The surface that this binder covers on HypA, a hydrogenase maturation factor from Thermoprotei, is built mostly from helices and loops. A largely nonpolar patch of aromatic and aliphatic side chains lies beside polar loops bearing both acidic and basic groups.

The target sequence is: MHELSLAGALVDSILEFAESKGARRVISVEVRVSELAQLDINLLREAYYEMVKGTIAEDSRLEVKVVSTEFKCNNCGKKWTLNDVRRALFESASSYRIADEDGTLDLPTHYVPMAVHALITCPSCGSTDFSANMPRSLKVTKIEIER

The starting design, a helical minibinder of 68 residues, is: GLTKFDKIIAELFQIALKRFIEEVKSKASPEEVEELEKAVEELKNMTADEAEEKYFELKKKLREISAQ

In silico complex, binder last:
């Protein structure tokens, strides 16, 4: 499952950072997750807490903030949301669905949010020259440690 | 070896980049367009991670052309 892979990479990154700072333990971690990736937040949190057992992050608090997707057309200036294009995205992406290890099919944007550029265009002018406010699935924004 | 996941992701980035190249083509030299199109073709030989990194690199060049 993609959430388990993200949780593993997240924990590895946190422990590497904490070790580099001489931390005795990790108190809290703040992560931002992209709405466009459509991550299962409960699964991500469960995987995180399981993976930190026996590490200096074992008792850490994981704060997850979902960032609402905002698109902006660089050709005409139109701004729009994921909800504005949800049906078009689902329809365009359906033939590119990707199976995980247990056969569950997910949209390409679940794994790689920027694949959205192949799947939609600006709903006002049709341009492909648009941007999204959070191009990655997940970003660590704060790590609080104790030395 | 490239997995099915790698091939799907690379294909989607090729589609996105080809559309962007076509949109800015009038602002670029024929040589520049040819160079970009060759770079896009090479994505099919990349893993998903490599293709994503290349996508951001090429998108930056295309944004610069578009802003001219």
């Amino acid at each position: 499952m993609h959430e388990l892979s993200l949780a593993g990479a997240l924990v590895d990154s946190i422990l590497e950072f904490a070790e580099s700072k001489g931390a005795r333990r990790v108190i809290s971690v703040e992560v931002r997750v992209s709405e466009l990736a459509q991550l299962d937040i409960n699964l991500l949190r469960e995987a995180y807490y399981e993976m930190v057992k026996g590490t200096i992050a074992e008792d850490s608090r994981l704060e997850v903030k979902v960032v609402s997707t905002e698109f902006k057309c660089n050709n005409c200036g139109k701004k729009w949301t994921l909800n504005d294009v949800r049906r078009a995205l689902f329809e365009s992406a359906s033939s590119y669905r990707i199976a995980d290890e247990d056969g569950t099919l997910d949209l390409p944007t679940h794994y790689v949010p920027m694949a959205v550029h192949a799947l939609i265009t600006c709903p006002s002018c049709g341009s492909t020259d648009f941007s999204a406010n959070m191009p990655r699935s997940l970003k660590v924004t704060k790590i609080e440690i104790e030395r | 070896g490239l997995t099915k996941f790698d091939k799907i992701i690379a294909e989607l980035f090729q589609i996105a980049l080809k559309r962007f190249i076509e949109e800015v083509k009038s602002k670029a030299s024929p040589e520049e367009v040819e160079e970009l199109e060759k770079a896009v073709e090479e994505l099919k030989n990349m893993t998903a991670d490599e293709a994503e990194e290349k996508y951001f690199e090429l998108k930056k060049k295309l944004r610069e052309i578009s802003a001219q």

The binder's first helix lays F5, I8, I9, L12, F13, I15 and A16 along the nonpolar patch, between the target's Y96 and A118. Farther along, its R19, F20 and E23 meet the target's S127–D129 loop, while its third helix reaches the target's M114, H117, D129, P135 and R136. Throughout, positions up to 68 are the binder's and higher numbers are the target's.

All structures and binding outcomes here are computed predictions, and none has been tested by experiment. Each variant is compared with the baseline, the best design up to that point, which at first is the starting design.

When I9E and E11F are introduced into the baseline, predicted binding is greatly weakened. In the baseline's first helix, I9 rests against the target's V112, while E11 only grazes Y96. The variant has no reliable bound structure, so its contacts are unknown. Burying a carboxylate against valine is a plausible cost, although the phenylalanine may also contribute.

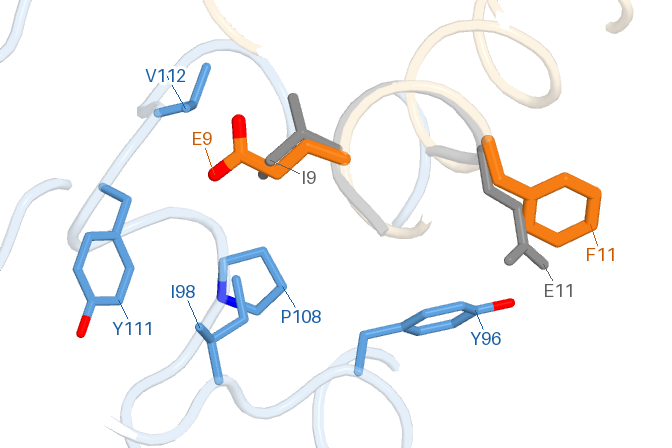
I9E and E11F near the target's Y96, I98 and V112, with the designs superimposed, old side chains gray, new ones orange and target residues blue. Only one of the repeated predictions is pictured each time, with dashes for its possible hydrogen bonds; a bond that most other predictions lack is treated as absent in the text.

Following A16Q and F56H, the complex shows severely impaired binding in the prediction. The small A16 sits against the target's H117 and A118, and F56, on the third helix, covers M114, P135 and R136. No dependable pose emerges. Glutamine may need more room than alanine's place offers, and histidine is a more polar partner for methionine and proline.

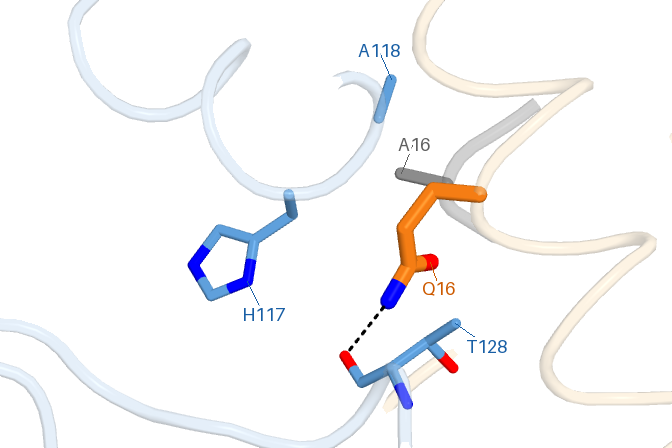
A16Q beside the target's H117, A118 and T128.

Consider L12I with R19I. Together they are predicted to hurt binding badly, leaving the binder's placement uncertain. L12 normally nestles among the target's Y96, P108, A115 and A118, while R19 donates a hydrogen bond to the A118 backbone. Isoleucine cannot supply that bond, and at position 12 its branch near the main chain may fit poorly.

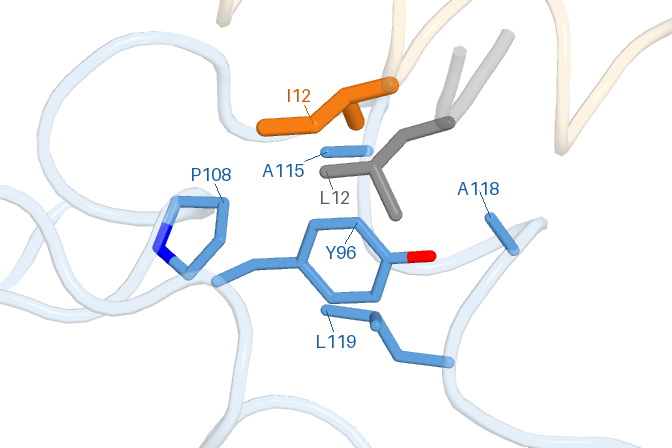
L12I among the target's Y96, P108, A115 and A118.

With F5Y and F13Y, the modelled complex seems far more loosely bound. F5 lies against the target's I98 and Y111, and F13 against V112 and M114. Each replacement adds only a hydroxyl, yet the variant cannot be placed with confidence. Perhaps one or both hydroxyls would be buried without a partner or crowd a close fit.

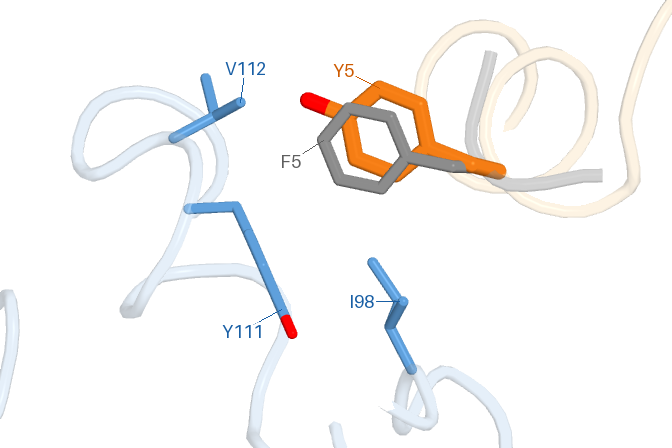
F5Y beside the target's I98, Y111 and V112.

Per the model, binding after F13M and R19F moves sharply downward, and no trustworthy pose remains. Methionine substitutes a flexible chain for the flat ring that meets the target's V112 and M114. Phenylalanine puts a bulky nonpolar group where arginine bonds to A118 and touches T128. Either change could be responsible.

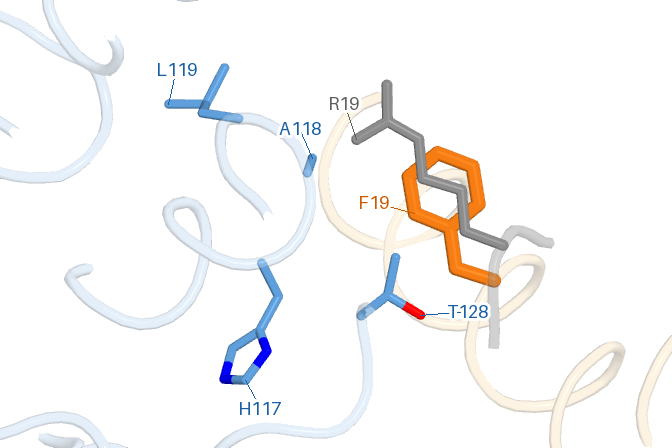
R19F near the target's H117, A118 and T128.

When R19N and L43I enter the baseline, predicted binding improves. N19 keeps contact with the target's T128 but gives up the hydrogen bond to A118. Position 43, on the second helix, has no lasting contact with the target as either leucine or isoleucine, so any effect there is presumably indirect. The contacts do not explain the gain. Both replacements are carried into the new baseline.

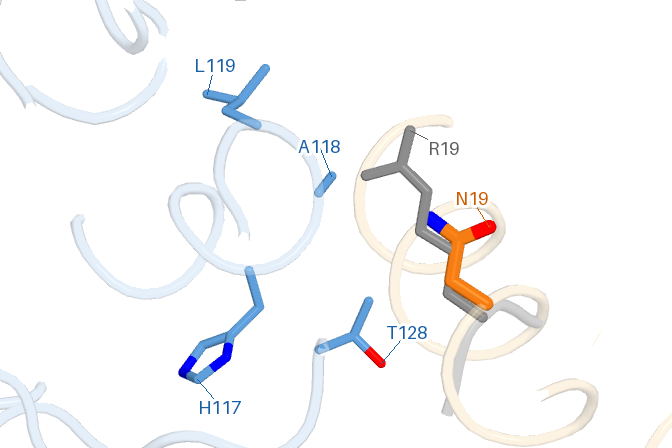
R19N near the target's H117, A118 and T128.

Following E11A and E23Q, the computed complex shows greatly impaired binding. A11 loses the glutamate's faint contact with the target's Y96. Q23 preserves the hydrogen bonds that E23 makes to S127 and T128, and also rests against T128. These small differences do not account for so large a drop, though the removal of negative charge at both positions may matter.

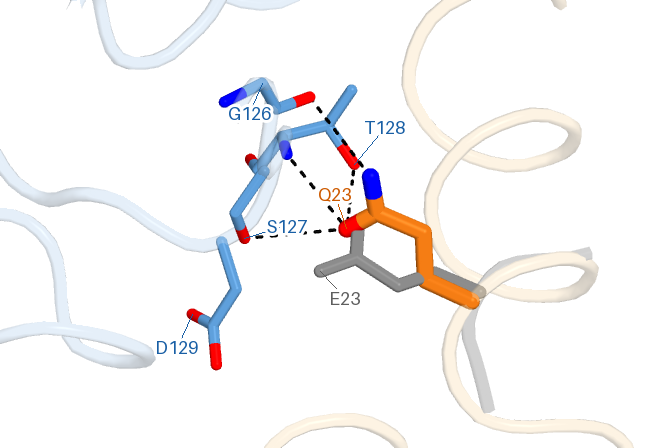
E23Q beside the target's S127, T128 and D129.

Take L12F together with R63K. The pair is expected to hurt binding severely, and it yields no reliable pose. Phenylalanine may be too broad for the space L12 fills among the target's Y96, P108 and A118. On the third helix, R63 touches N74 and forms a salt bridge with D129; lysine retains the charge but has less reach.

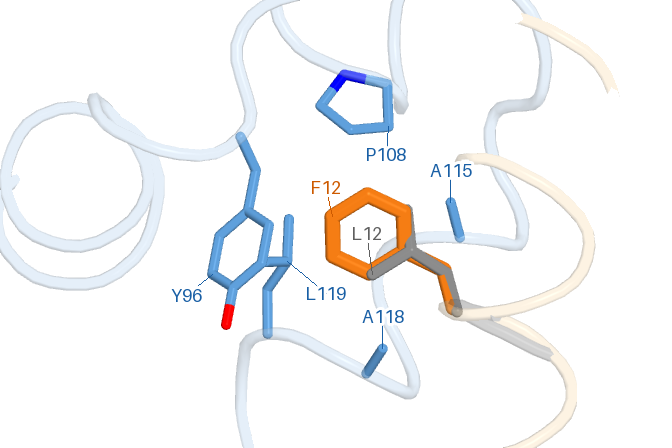
L12F among the target's Y96, P108, A115 and A118.

With E11Q and E23R, the complex seems much more loosely bound in the model, which leaves its arrangement unresolved. Glutamine neutralizes the side chain next to the target's Y96. Arginine reverses the charge at position 23 and cannot accept hydrogen bonds from the hydroxyls of S127 and T128 as glutamate can, which offers one possible explanation.

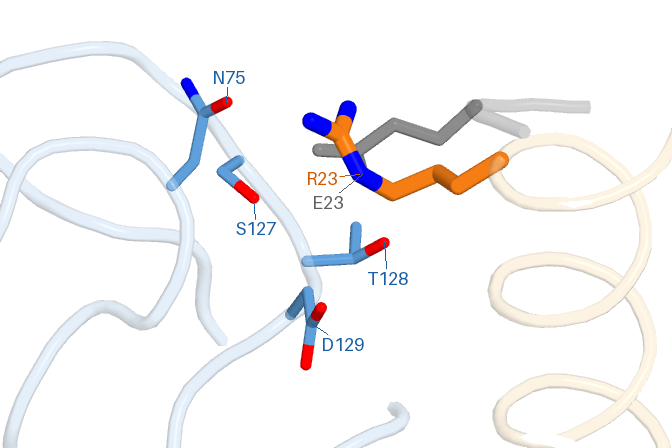
E23R near the target's N75, S127, T128 and D129.

Modelled binding after E52V and R63H moves downward from the baseline. E52, on the third helix, lightly brushes the target's V112, M114, P135 and R136, whereas V52 brushes only V112 and R136. H63 still touches N74, but a hydrogen bond to D129 takes the place of the salt bridge, and N19 loses contact with T128. The cost may be spread over these changes, including the loss of an acid near R136.

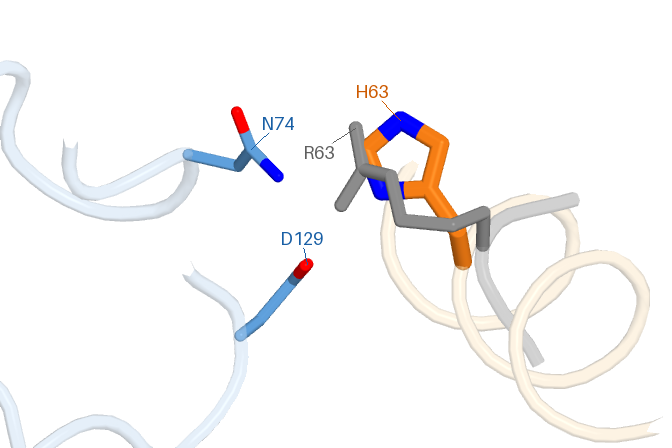
R63H beside the target's N74 and D129.

When A16R and R63D are introduced, predicted binding is drastically weakened, with no dependable pose. Arginine is probably too large for the place where A16 meets the target's H117 and A118. Aspartate, meanwhile, exchanges the salt bridge partner of D129 for a like charge. This variant alone cannot separate the two effects.

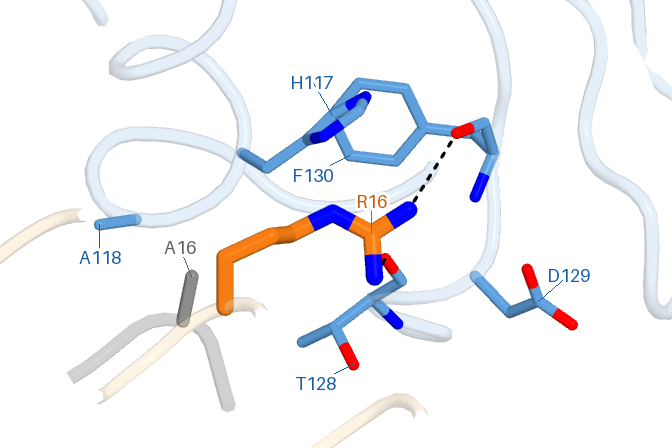
A16R near the target's H117, A118, T128 and D129.

Following I15Y and A16I, the predicted complex shows heavily impaired binding and no settled arrangement. Both baseline residues lie against the target's A118, and both replacements add bulk there. Larger residues at position 16, whether polar, charged or nonpolar, have now appeared only in much poorer variants. That suggests limited room, although each comes with a second replacement.

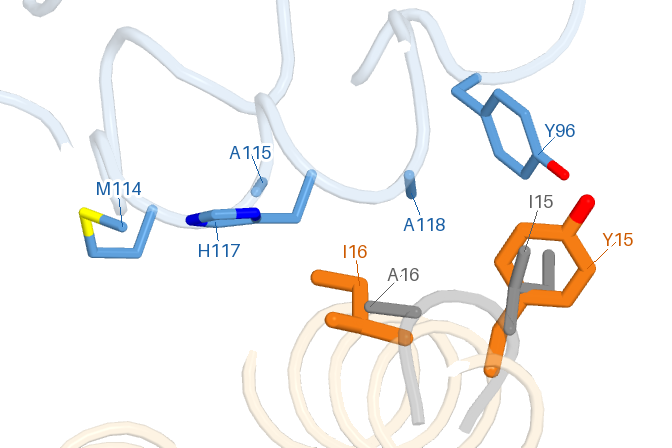
I15Y and A16I near the target's M114, H117 and A118.

Now consider E11M with F20V. The prediction is that they hurt binding considerably. M11 makes fuller contact with the target's Y96, but V20 merely skims T128, where F20 lies against D129. The binder's E53 gains a salt bridge to R136, while R63 loses its bridge to D129. The new contacts evidently do not compensate, perhaps because valine is too short to hold this loop.

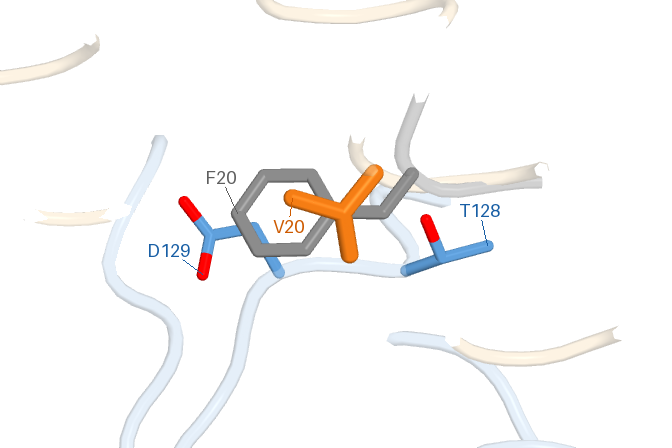
F20V beside the target's T128 and D129.

With I9W and Y55R, the computed complex seems far less tightly bound, and its pose is uncertain. Tryptophan is much larger than the isoleucine that meets the target's V112. Arginine removes the third-helix ring lying over M114 and H117 and puts a charge there. Crowding at one site or lost aromatic contact at the other could explain the result.

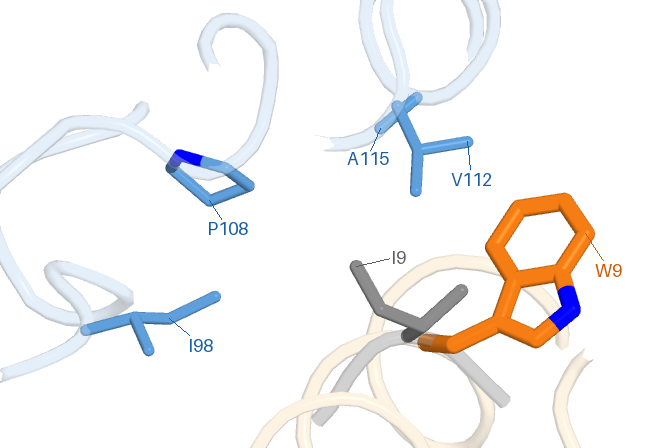
I9W near the target's I98, P108, V112 and A115, with the designs superimposed.

According to the model, binding after L12Q and E23Y moves steeply downward, again without a credible pose. Glutamine brings a polar amide into leucine's largely nonpolar seat among the target's Y96, P108 and A118. Tyrosine substitutes a bulky ring for the carboxylate bonded to S127 and T128. Both look like poor matches, and their shares of the loss are unknown.

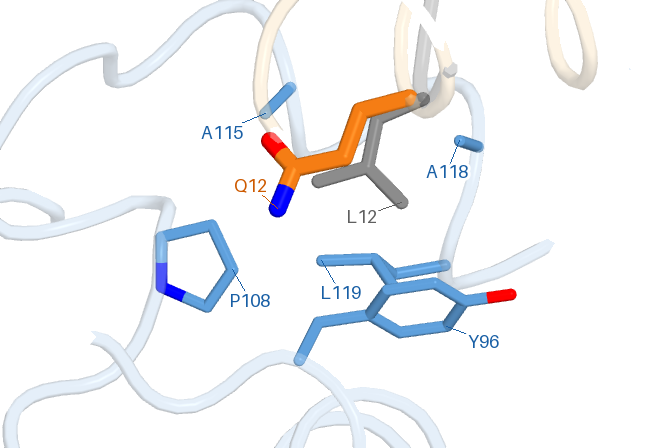
L12Q among the target's Y96, P108, A115 and A118, with the designs superimposed.

When F20H and R63D are introduced into the baseline, predicted binding is improved. H20 rests against the target's H117, where F20 touched D129, and D63 makes no persistent contact, giving up both N74 and the salt bridge. E11 now lies against Y96 and hydrogen-bonds to it, and N19 bonds to the H117 backbone, while E23 loses its hold on S127 and the T128 backbone.

The gain may come from this resettling of the first helix, but neither replacement can be credited alone. The salt bridge at position 63 is apparently dispensable here, which casts more suspicion on A16R in the earlier pairing with R63D. F20H and R63D both join the baseline.

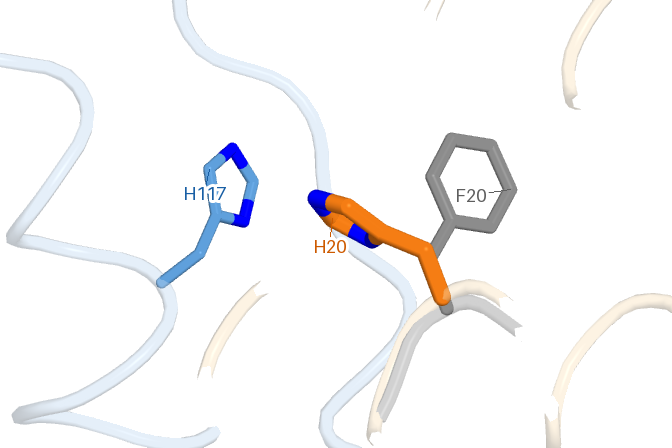
F20H beside the target's H117, with the designs superimposed.

Following N19R and Y55F, the complex shows improved predicted binding. N19 bonds to the target's H117 backbone and touches T128; the restored arginine reaches the backbones of H117, A118 and I120, lies against A118 and T128, and bonds to T128 through its own backbone. F55 covers both M114 and H117, where the baseline tyrosine covers only M114. H20 shifts from H117 to a hydrogen bond with D129, and E23 regains its bond to S127, while E11 eases away from Y96 and L12 from A115.

Arginine's long, donor-rich side chain suits exposed backbone carbonyls. Since its earlier removal also accompanies a gain, its value may depend on neighbors such as H20, and F55 may share the credit. Both replacements are kept.

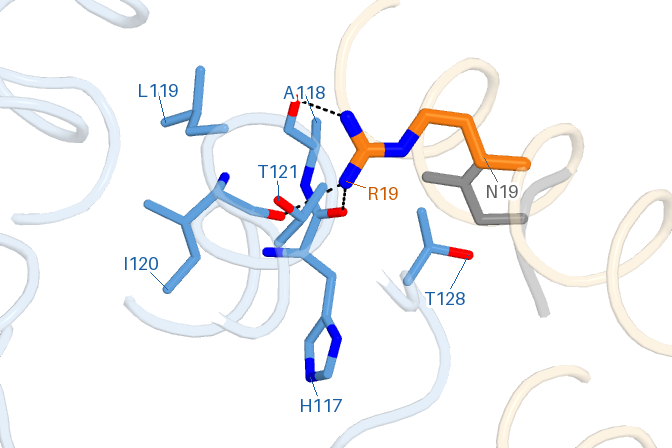
N19R among the target's H117, A118, I120 and T128.

This last variant is the best overall, with a confidently modelled interface and much better predicted binding than the starting design. It differs from the start by F20H, L43I, Y55F and R63D.

Its sequence is: GLTKFDKIIAELFQIALKRHIEEVKSKASPEEVEELEKAVEEIKNMTADEAEEKFFELKKKLDEISAQ

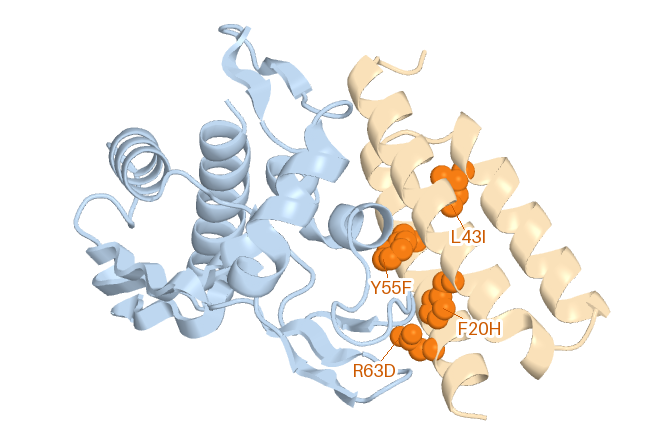
The whole final complex, with the target pale blue, the binder pale orange and side chains that differ from the start as orange spheres.

The predictions favor a closely fitted nonpolar face on the binder's first helix: F5 against the target's I98 and Y111, I8 against Y96 and I98, I9 and F13 against V112, L12 among Y96, P108 and A118, and I15 and a small A16 at A118. On the third helix, they favor aromatic rings at positions 55 and 56 over the target's M114. Added bulk, charge or polarity on these faces accompanies large predicted losses, as does even the modest reshaping of L12 or F13, though paired replacements leave individual blame uncertain.

Around that core, the favored design offers polar partners: R19 for the target's backbone at H117, A118 and I120, H20 and S66 for D129, E23 for S127 and T128, K59 for the F130 backbone, and E52 and E53 for R136. D63 sits close to the like-charged D129, so it is better regarded as tolerated than as desirable. The predictions argue for keeping the glutamates at positions 11 and 23, avoiding purely nonpolar residues at 19 and a short nonpolar one at 20, and judging each polar contact together with its neighbors.